Q: What surface of the target does the binder cover?

A: The binder, an antibody Fv, covers a mostly loop-built face of a DUF6948 domain-containing protein from Xanthomonadales, where hydrophobic side chains lie beside charged ones. All structures here are predicted, and the binding outcomes are computed from them rather than measured.

Q: The target sequence is: MTAKKTASRPVIVCTEHRGVFFGYADDTSGNTIKLERARMAIRFGTTRGLVELAETGPTSSSKVSARADVDIRKVTAVFEVTPAAVEKWENA

The starting binder, numbered sequentially along each chain, is: VH: DVQLQESGPSLVKPSQTLSLTCSVTGDSIRDDYWSWIRKFPGNRLEYMGFVVYEEFISYNPSLKSRISITRDTSKNQYYLDLNSVTTEDTATYYCANNNSGYWGQGTLVTVSA VL: DIVLTQSPATLSVTPGNSVSLSCRASQSVGKDLHWYQQKSHESPRLLIKYTSELVSGIPSRFSGSGSGTDFTLSINSVETEDFGMYFCQQDFDAPLTFGGGTKLEIK

Predicted starting complex, target first:
Amino acid sequence: MTAKKTASRPVIVCTEHRGVFFGYADDTSGNTIKLERARMAIRFGTTRGLVELAETGPTSSSKVSARADVDIRKVTAVFEVTPAAVEKWENA
Amino acid sequence: DVQLQESGPSLVKPSQTLSLTCSVTGDSIRDDYWSWIRKFPGNRLEYMGFVVYEEFISYNPSLKSRISITRDTSKNQYYLDLNSVTTEDTATYYCANNNSGYWGQGTLVTVSA
Amino acid sequence: DIVLTQSPATLSVTPGNSVSLSCRASQSVGKDLHWYQQKSHESPRLLIKYTSELVSGIPSRFSGSGSGTDFTLSINSVETEDFGMYFCQQDFDAPLTFGGGTKLEIK
């Protein structure tokens, strides 16, 4: 029987400055989130805004950063990311 | 088209801070990420770090305690500060835009007593 | 850190022949592998982005291929202006890294 562990899961994290970051986190309960392999949405490239990035992911019109591990501060929202959106974020 | 130009001293003494400016024309630095790269004698390239907003900065771990990259979007400039330099920091320093692949002309900085 | 290993270190070729330059990553970088050319006294020039996308203004004799960990830059019918250093670069994970380079020189 495998011991239960908190696993990193794909999320989008939003900040007070309106930054939008995709990445992997195992604890999203605070105002600062450690986000692994984070990519910032530099340009959304979407017609329905932030929710589209979580539901279907970035588009060919989107611009995203390289991956980096970061502590994201002043978190205002956390979105669960669908498997389809994760694929788009990872291939962006 | 985007153009980048490095400026700063060409000679810095050991233990001092190397400070460089990248002036960008043809696009706003607000909407992309911007890098500092150096080329050592012997053709080795080292990515020093990049900045996107003050919230998303990544430094090469080999430089983390000595490096600072900042920007001023009102001047469309971004900056490199490298503290406590030694002769091993002698290199040609470039600023660059990662997405377009445009680099500045480079500036040779010699660290010598 | 993702290490990019370029081979060969030096490649001597007679103009008119075709060559291939190798870049191997220590872990997968997906398609996020780019190729630069640097001639003496010049800044690096982006040739290929995202493994195989030829940059506007770069001659069609340059092409790129590969995926994951193994990547190749090919030059069909090398011209005298092609001699110089070639670097691969990844921006999959920070810190961003370069390969050690391949020097292309006249035989």

Does heavy-chain p.Phe56Glu make the binder stick better?

A: No, predicted binding is worse. In CDR-H2, Phe56 rests against target Phe21, Met40, Ser65, Ala68 and Val70. Glutamate yields no reliable pose, probably because a charge suits this greasy patch poorly.

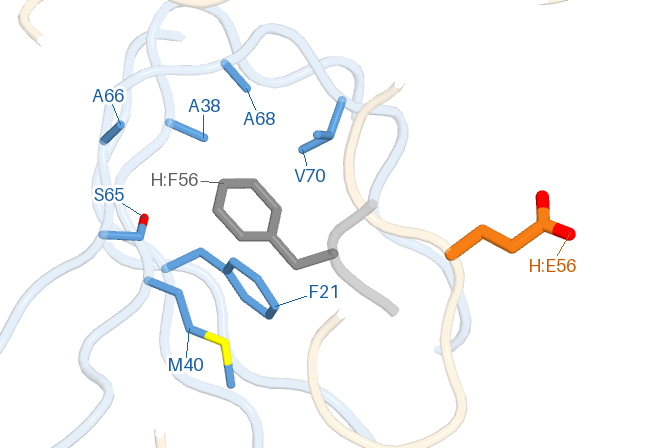
Heavy-chain p.Phe56Glu is overlaid on the earlier pose near target Phe21, Met40 and Val70, with the old side chain gray, the new orange and target residues blue. Here and below, any dashes link polar atoms that lie close in one sampled model; the text counts only contacts that most of the models share.

Q: Would heavy-chain p.Asp31Gln + p.Ser58Thr strengthen the grip?

A: No, predicted binding stays roughly where it is. Position 31 grazes target Ile42 either way, and position 58 gives up a faint touch on target Ala68. Both seem peripheral.

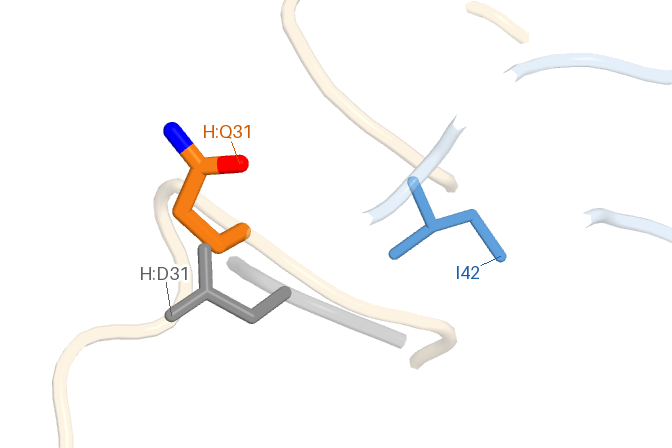
Heavy-chain p.Asp31Gln is shown with target Ile42.

Q: Characterise the outcome of heavy-chain p.Tyr33Asn + p.Phe56Arg.

A: Predicted binding is severely impaired. The edits remove the CDR-H1 ring lying on target Ile42 and Ser65 along with the ring in the hydrophobic patch, and no dependable pose emerges. Their shares of the damage cannot be separated.

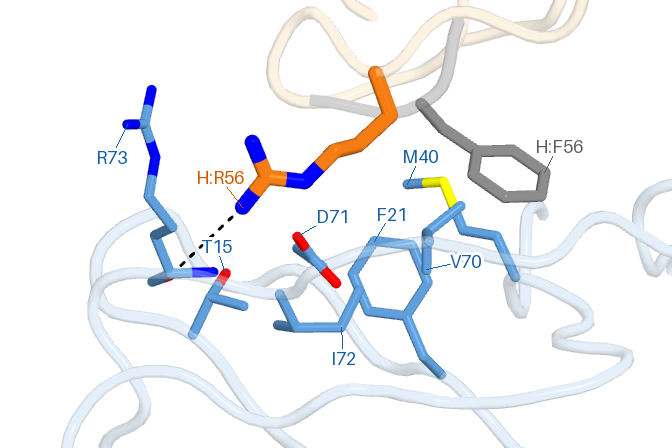
Heavy-chain p.Phe56Arg is shown with target Phe21, Met40 and Val70.

Q: Is binding enhanced by heavy-chain p.Glu55Trp?

A: Yes, it is predicted to be enhanced, and this becomes the running best. Glutamate hydrogen-bonds to target Thr15 and touches His17, whereas tryptophan spreads across His17, Gly19, Phe21 and Met40. The pose shifts, costing light-chain Phe92 and Ala94 backbone-to-backbone hydrogen bonds with target Arg67, but the broader nonpolar cover apparently outweighs that.

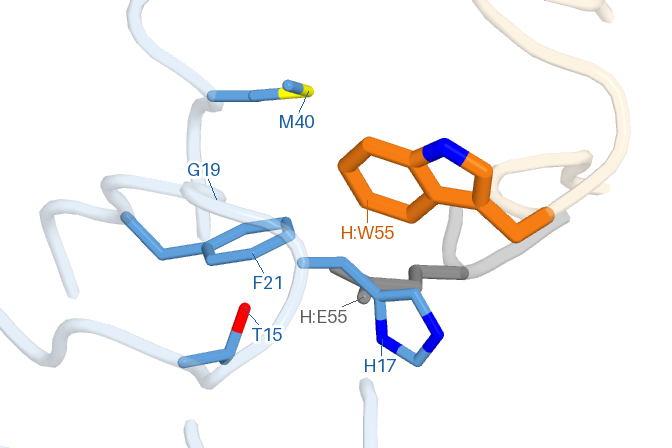
Heavy-chain p.Glu55Trp is shown with target Thr15, His17, Gly19, Phe21 and Met40.

Q: Gain, loss or no change from heavy-chain p.Tyr33Gln + light-chain p.Lys31Arg?

A: A predicted gain, and both edits carry forward. Tyr33 leans on target Ile42, Val64, Ser65 and Ala66; glutamine keeps the last two and hydrogen-bonds to the Ala66 backbone. Light-chain position 31, in CDR-L1, only brushes target Asn91 before and after. The new bond may help, though neither edit is tested alone.

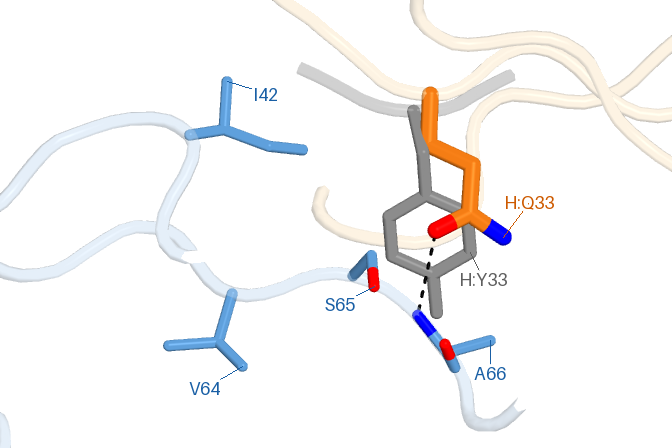
Heavy-chain p.Tyr33Gln is shown with target Ile42, Val64, Ser65 and Ala66.

Q: Does light-chain p.Asp91Leu + p.Asp93Ile make it stick better?

A: Yes, predicted binding improves, giving a new running best. In CDR-L3, position 91 trades a salt bridge with target Arg67 for a faint touch on Ala66. Asp93 sits near the like-charged target Asp69, while isoleucine lies against Arg67, as light-chain Phe92 now does too. Less repulsion and more packing plausibly repay the lost bridge.

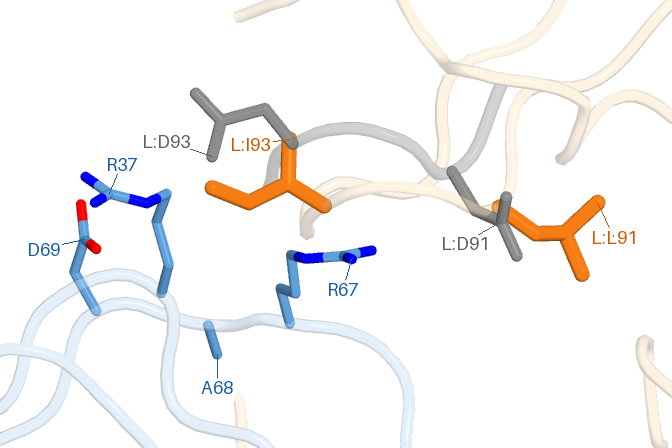
Light-chain p.Asp91Leu + p.Asp93Ile is shown with target Arg67 and Asp69, the old binder overlaid on the new pose.

Q: Would heavy-chain p.Tyr53Phe + light-chain p.Ile93Leu strengthen the grip?

A: No, the modelled grip is about the same, so the running best stands. Phe53 still meets target Met40 and Ile42 but lacks the hydroxyl that bonds to the Ile42 backbone. Leu93 reaches target Arg37 and Ala68 besides Arg67. These conservative swaps may be neutral or may cancel.

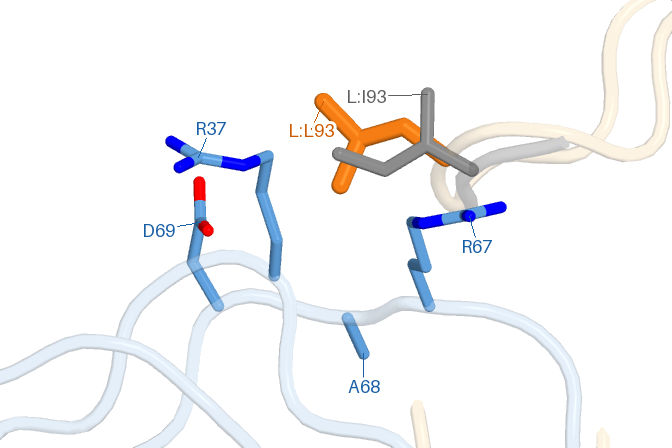
Light-chain p.Ile93Leu is shown with target Arg37, Arg67, Ala68 and Asp69.

Q: Characterise the outcome of heavy-chain p.Phe50Pro.

A: Predicted binding is impaired. Phe50 only skims target Ala66 and Ala68, and proline makes no lasting contact. Yet heavy-chain Val52 and Tyr53 come off target Ile42, and Trp55 off Met40, suggesting that proline disturbs the shape of CDR-H2.

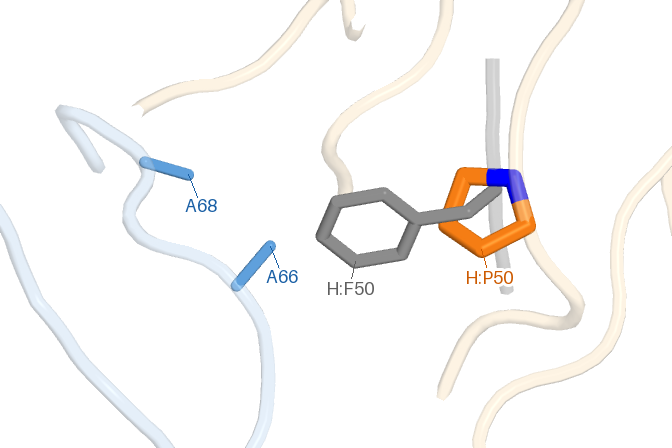
Heavy-chain p.Phe50Pro is shown with target Ala66 and Ala68.

Q: Is binding enhanced by heavy-chain p.Phe50Tyr + light-chain p.Asp32Lys?

A: No, it is predicted to be diminished. Tyr50 adds a hydrogen bond to the target's Ala66 backbone. Lys32 bonds to the target's Ala92 backbone, but forfeits aspartate's salt bridge with Arg67 and brings positive charge near Arg39. That repulsion is a plausible but unproven cause.

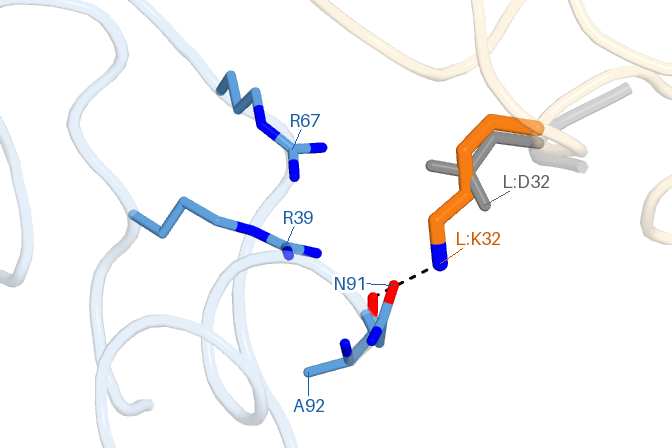
Light-chain p.Asp32Lys is shown with target Arg39, Arg67 and Ala92.

Q: Gain, loss or no change from light-chain p.Phe92Thr + p.Ile93Glu?

A: A predicted loss. Thr92 replaces ring packing on target Arg67 with extra hydrogen bonds, and Glu93 stays on Arg67 while forming a salt bridge with target Arg37. Polar bonds must compete with water, so they may not make up for the nonpolar surface removed.

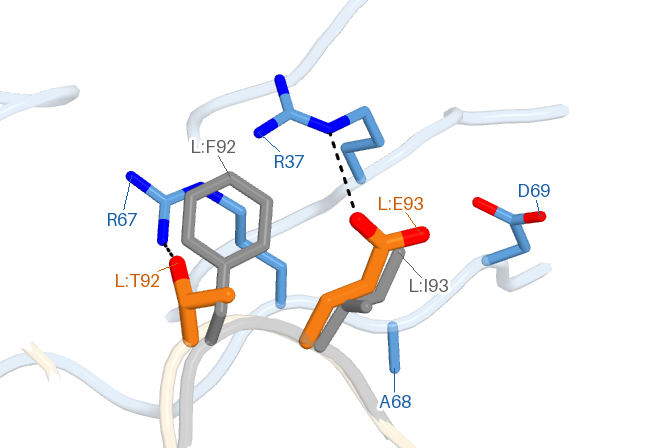
Light-chain p.Phe92Thr + p.Ile93Glu is shown with target Arg37, Arg67 and Asp69.

Q: Does heavy-chain p.Phe56Val make it stick better?

A: No, predicted binding is worse. Valine holds on to target Phe21 and Met40 but no longer reaches Ser65, Ala68 or Val70. The patch seems to need size as well as hydrophobicity.

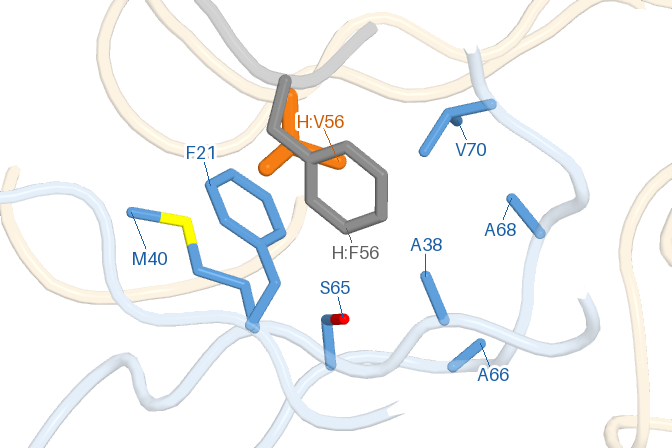
Heavy-chain p.Phe56Val is shown with target Phe21, Met40, Ser65, Ala68 and Val70.

Q: Would heavy-chain p.Gln33Thr strengthen the grip?

A: No, predicted binding hardly moves, and glutamine stays. Threonine drops the hydrogen bond to the target's Ala66 backbone and merely grazes Ile42, so that bond appears dispensable.

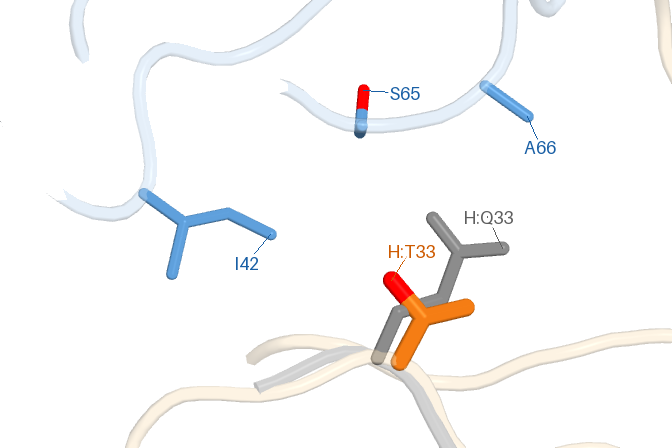
Heavy-chain p.Gln33Thr is shown with target Ile42, Ser65 and Ala66.

Q: Characterise the outcome of light-chain p.Ile93Lys.

A: Predicted binding is unchanged, and isoleucine stays. Lysine leaves target Arg67 to lie along Arg37 and form a salt bridge with Asp69, while light-chain Phe92 loses its hold on Arg67. The gains and losses seem to balance.

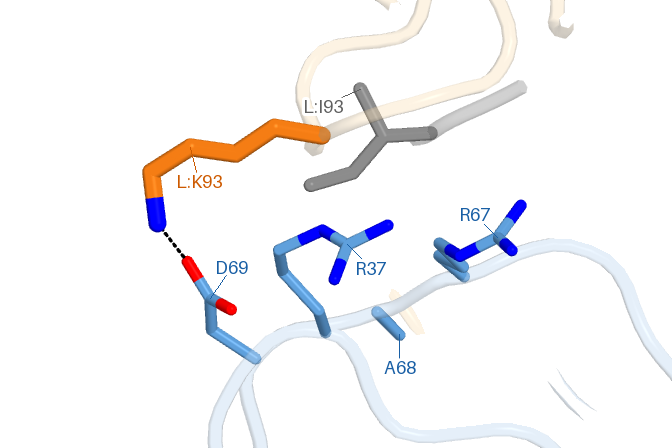
Light-chain p.Ile93Lys is shown with target Arg37, Arg67 and Asp69.

Q: Is binding enhanced by heavy-chain p.Asn99Leu + light-chain p.Asp32Tyr?

A: Yes, it is predicted to be enhanced, and both join the running best. In CDR-H3, position 99 goes from no stable contact to lightly touching target Val64, Ser65 and Ala66. Tyr32 surrenders the salt bridge with target Arg67 but packs against Arg39, Arg67 and Ala92, hydrogen-bonding to Arg39 and the backbones of Glu90 and Ala92. That network is a likely contributor, although the edits come only as a pair.

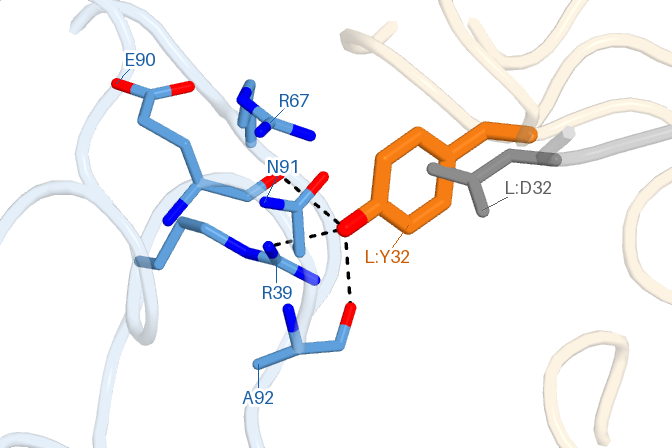
Light-chain p.Asp32Tyr is shown with target Arg39, Arg67, Glu90 and Ala92.

Q: Gain, loss or no change from heavy-chain p.Gln33His + p.Phe56Tyr?

A: A predicted loss. His33 rests on target Ser65 in place of the bond to Ala66. Tyr56 keeps target Phe21 and Met40, exchanges Ala68 for Val70 and bonds to the Ala38 backbone. A hydroxyl may be costly in this patch, but histidine could equally be responsible.

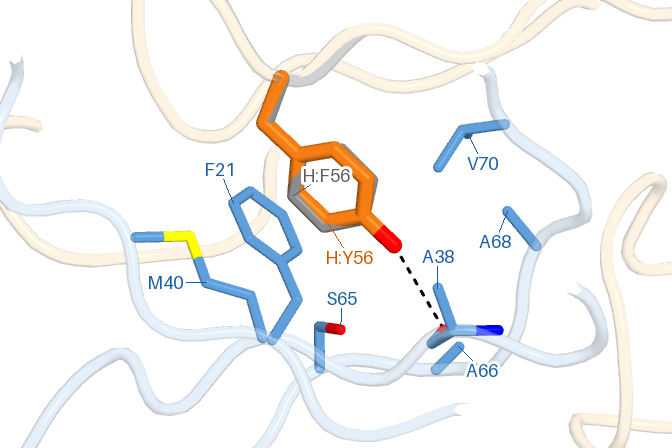
Heavy-chain p.Phe56Tyr is shown with target Phe21, Ala38, Met40, Ala68 and Val70.

Q: Does light-chain p.Leu91Met + p.Ile93Tyr make it stick better?

A: No, predicted binding is worse. Methionine skims target Ala66 as leucine does. Tyr93 keeps isoleucine's contacts with target Arg37 and Arg67 and adds packing and a hydrogen bond at Asp69. The contacts do not explain the decline.

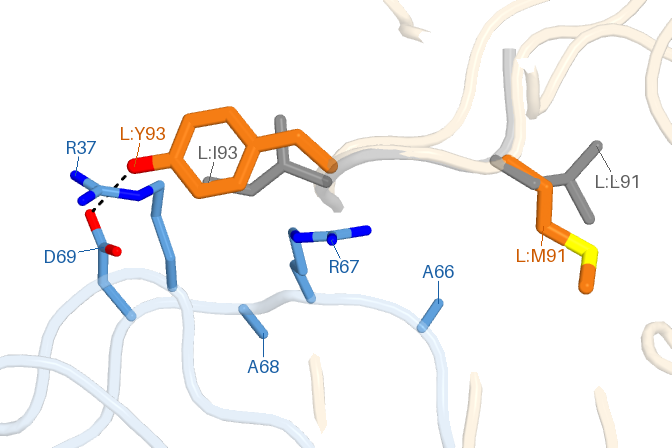
Light-chain p.Leu91Met + p.Ile93Tyr is shown with target Arg37, Ala66, Arg67 and Asp69.

Q: Which design is best overall?

A: The one carrying heavy-chain p.Tyr33Gln + p.Glu55Trp + p.Asn99Leu and light-chain p.Lys31Arg + p.Asp32Tyr + p.Asp91Leu + p.Asp93Ile. It is predicted to bind far better than the start, with a confidently modelled interface.

Its sequence is: VH: DVQLQESGPSLVKPSQTLSLTCSVTGDSIRDDQWSWIRKFPGNRLEYMGFVVYEWFISYNPSLKSRISITRDTSKNQYYLDLNSVTTEDTATYYCANNLSGYWGQGTLVTVSA VL: DIVLTQSPATLSVTPGNSVSLSCRASQSVGRYLHWYQQKSHESPRLLIKYTSELVSGIPSRFSGSGSGTDFTLSINSVETEDFGMYFCQQLFIAPLTFGGGTKLEIK

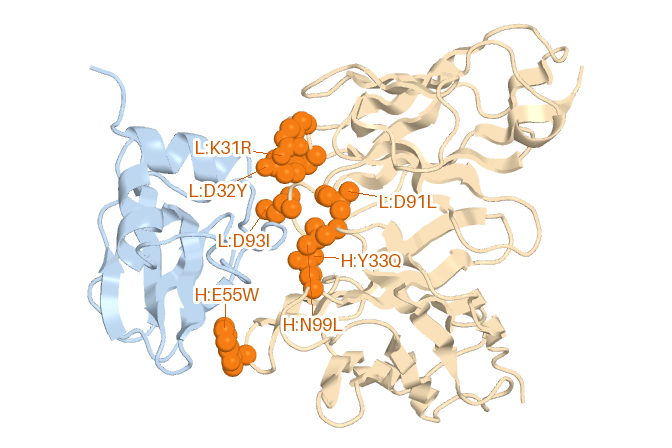
The final complex shows the target in pale blue, the binder in pale orange and the side chains that differ from the start as orange spheres.

Q: What does this target want from a binder?

A: The predictions favor large aromatics over target Phe21 and Met40: tryptophan at heavy-chain 55 and phenylalanine at 56. Around the target's Arg37, Arg39 and Arg67 they favor packing, from light-chain Tyr32, Phe92 and Ile93, with tyrosine also bonding to the target's C-terminal backbone. Heavy-chain Asp32 retains a salt bridge with target Lys63, while heavy-chain 33 accepts glutamine or threonine and light-chain 93 tolerates lysine.

They disfavor a charged or small side chain at heavy-chain 56 and proline at heavy-chain 50. Less certainly, since the evidence comes from paired edits, they argue against positive charge at light-chain 32 and against trading the nonpolar side chains at light-chain 92 and 93 for extra polar bonds.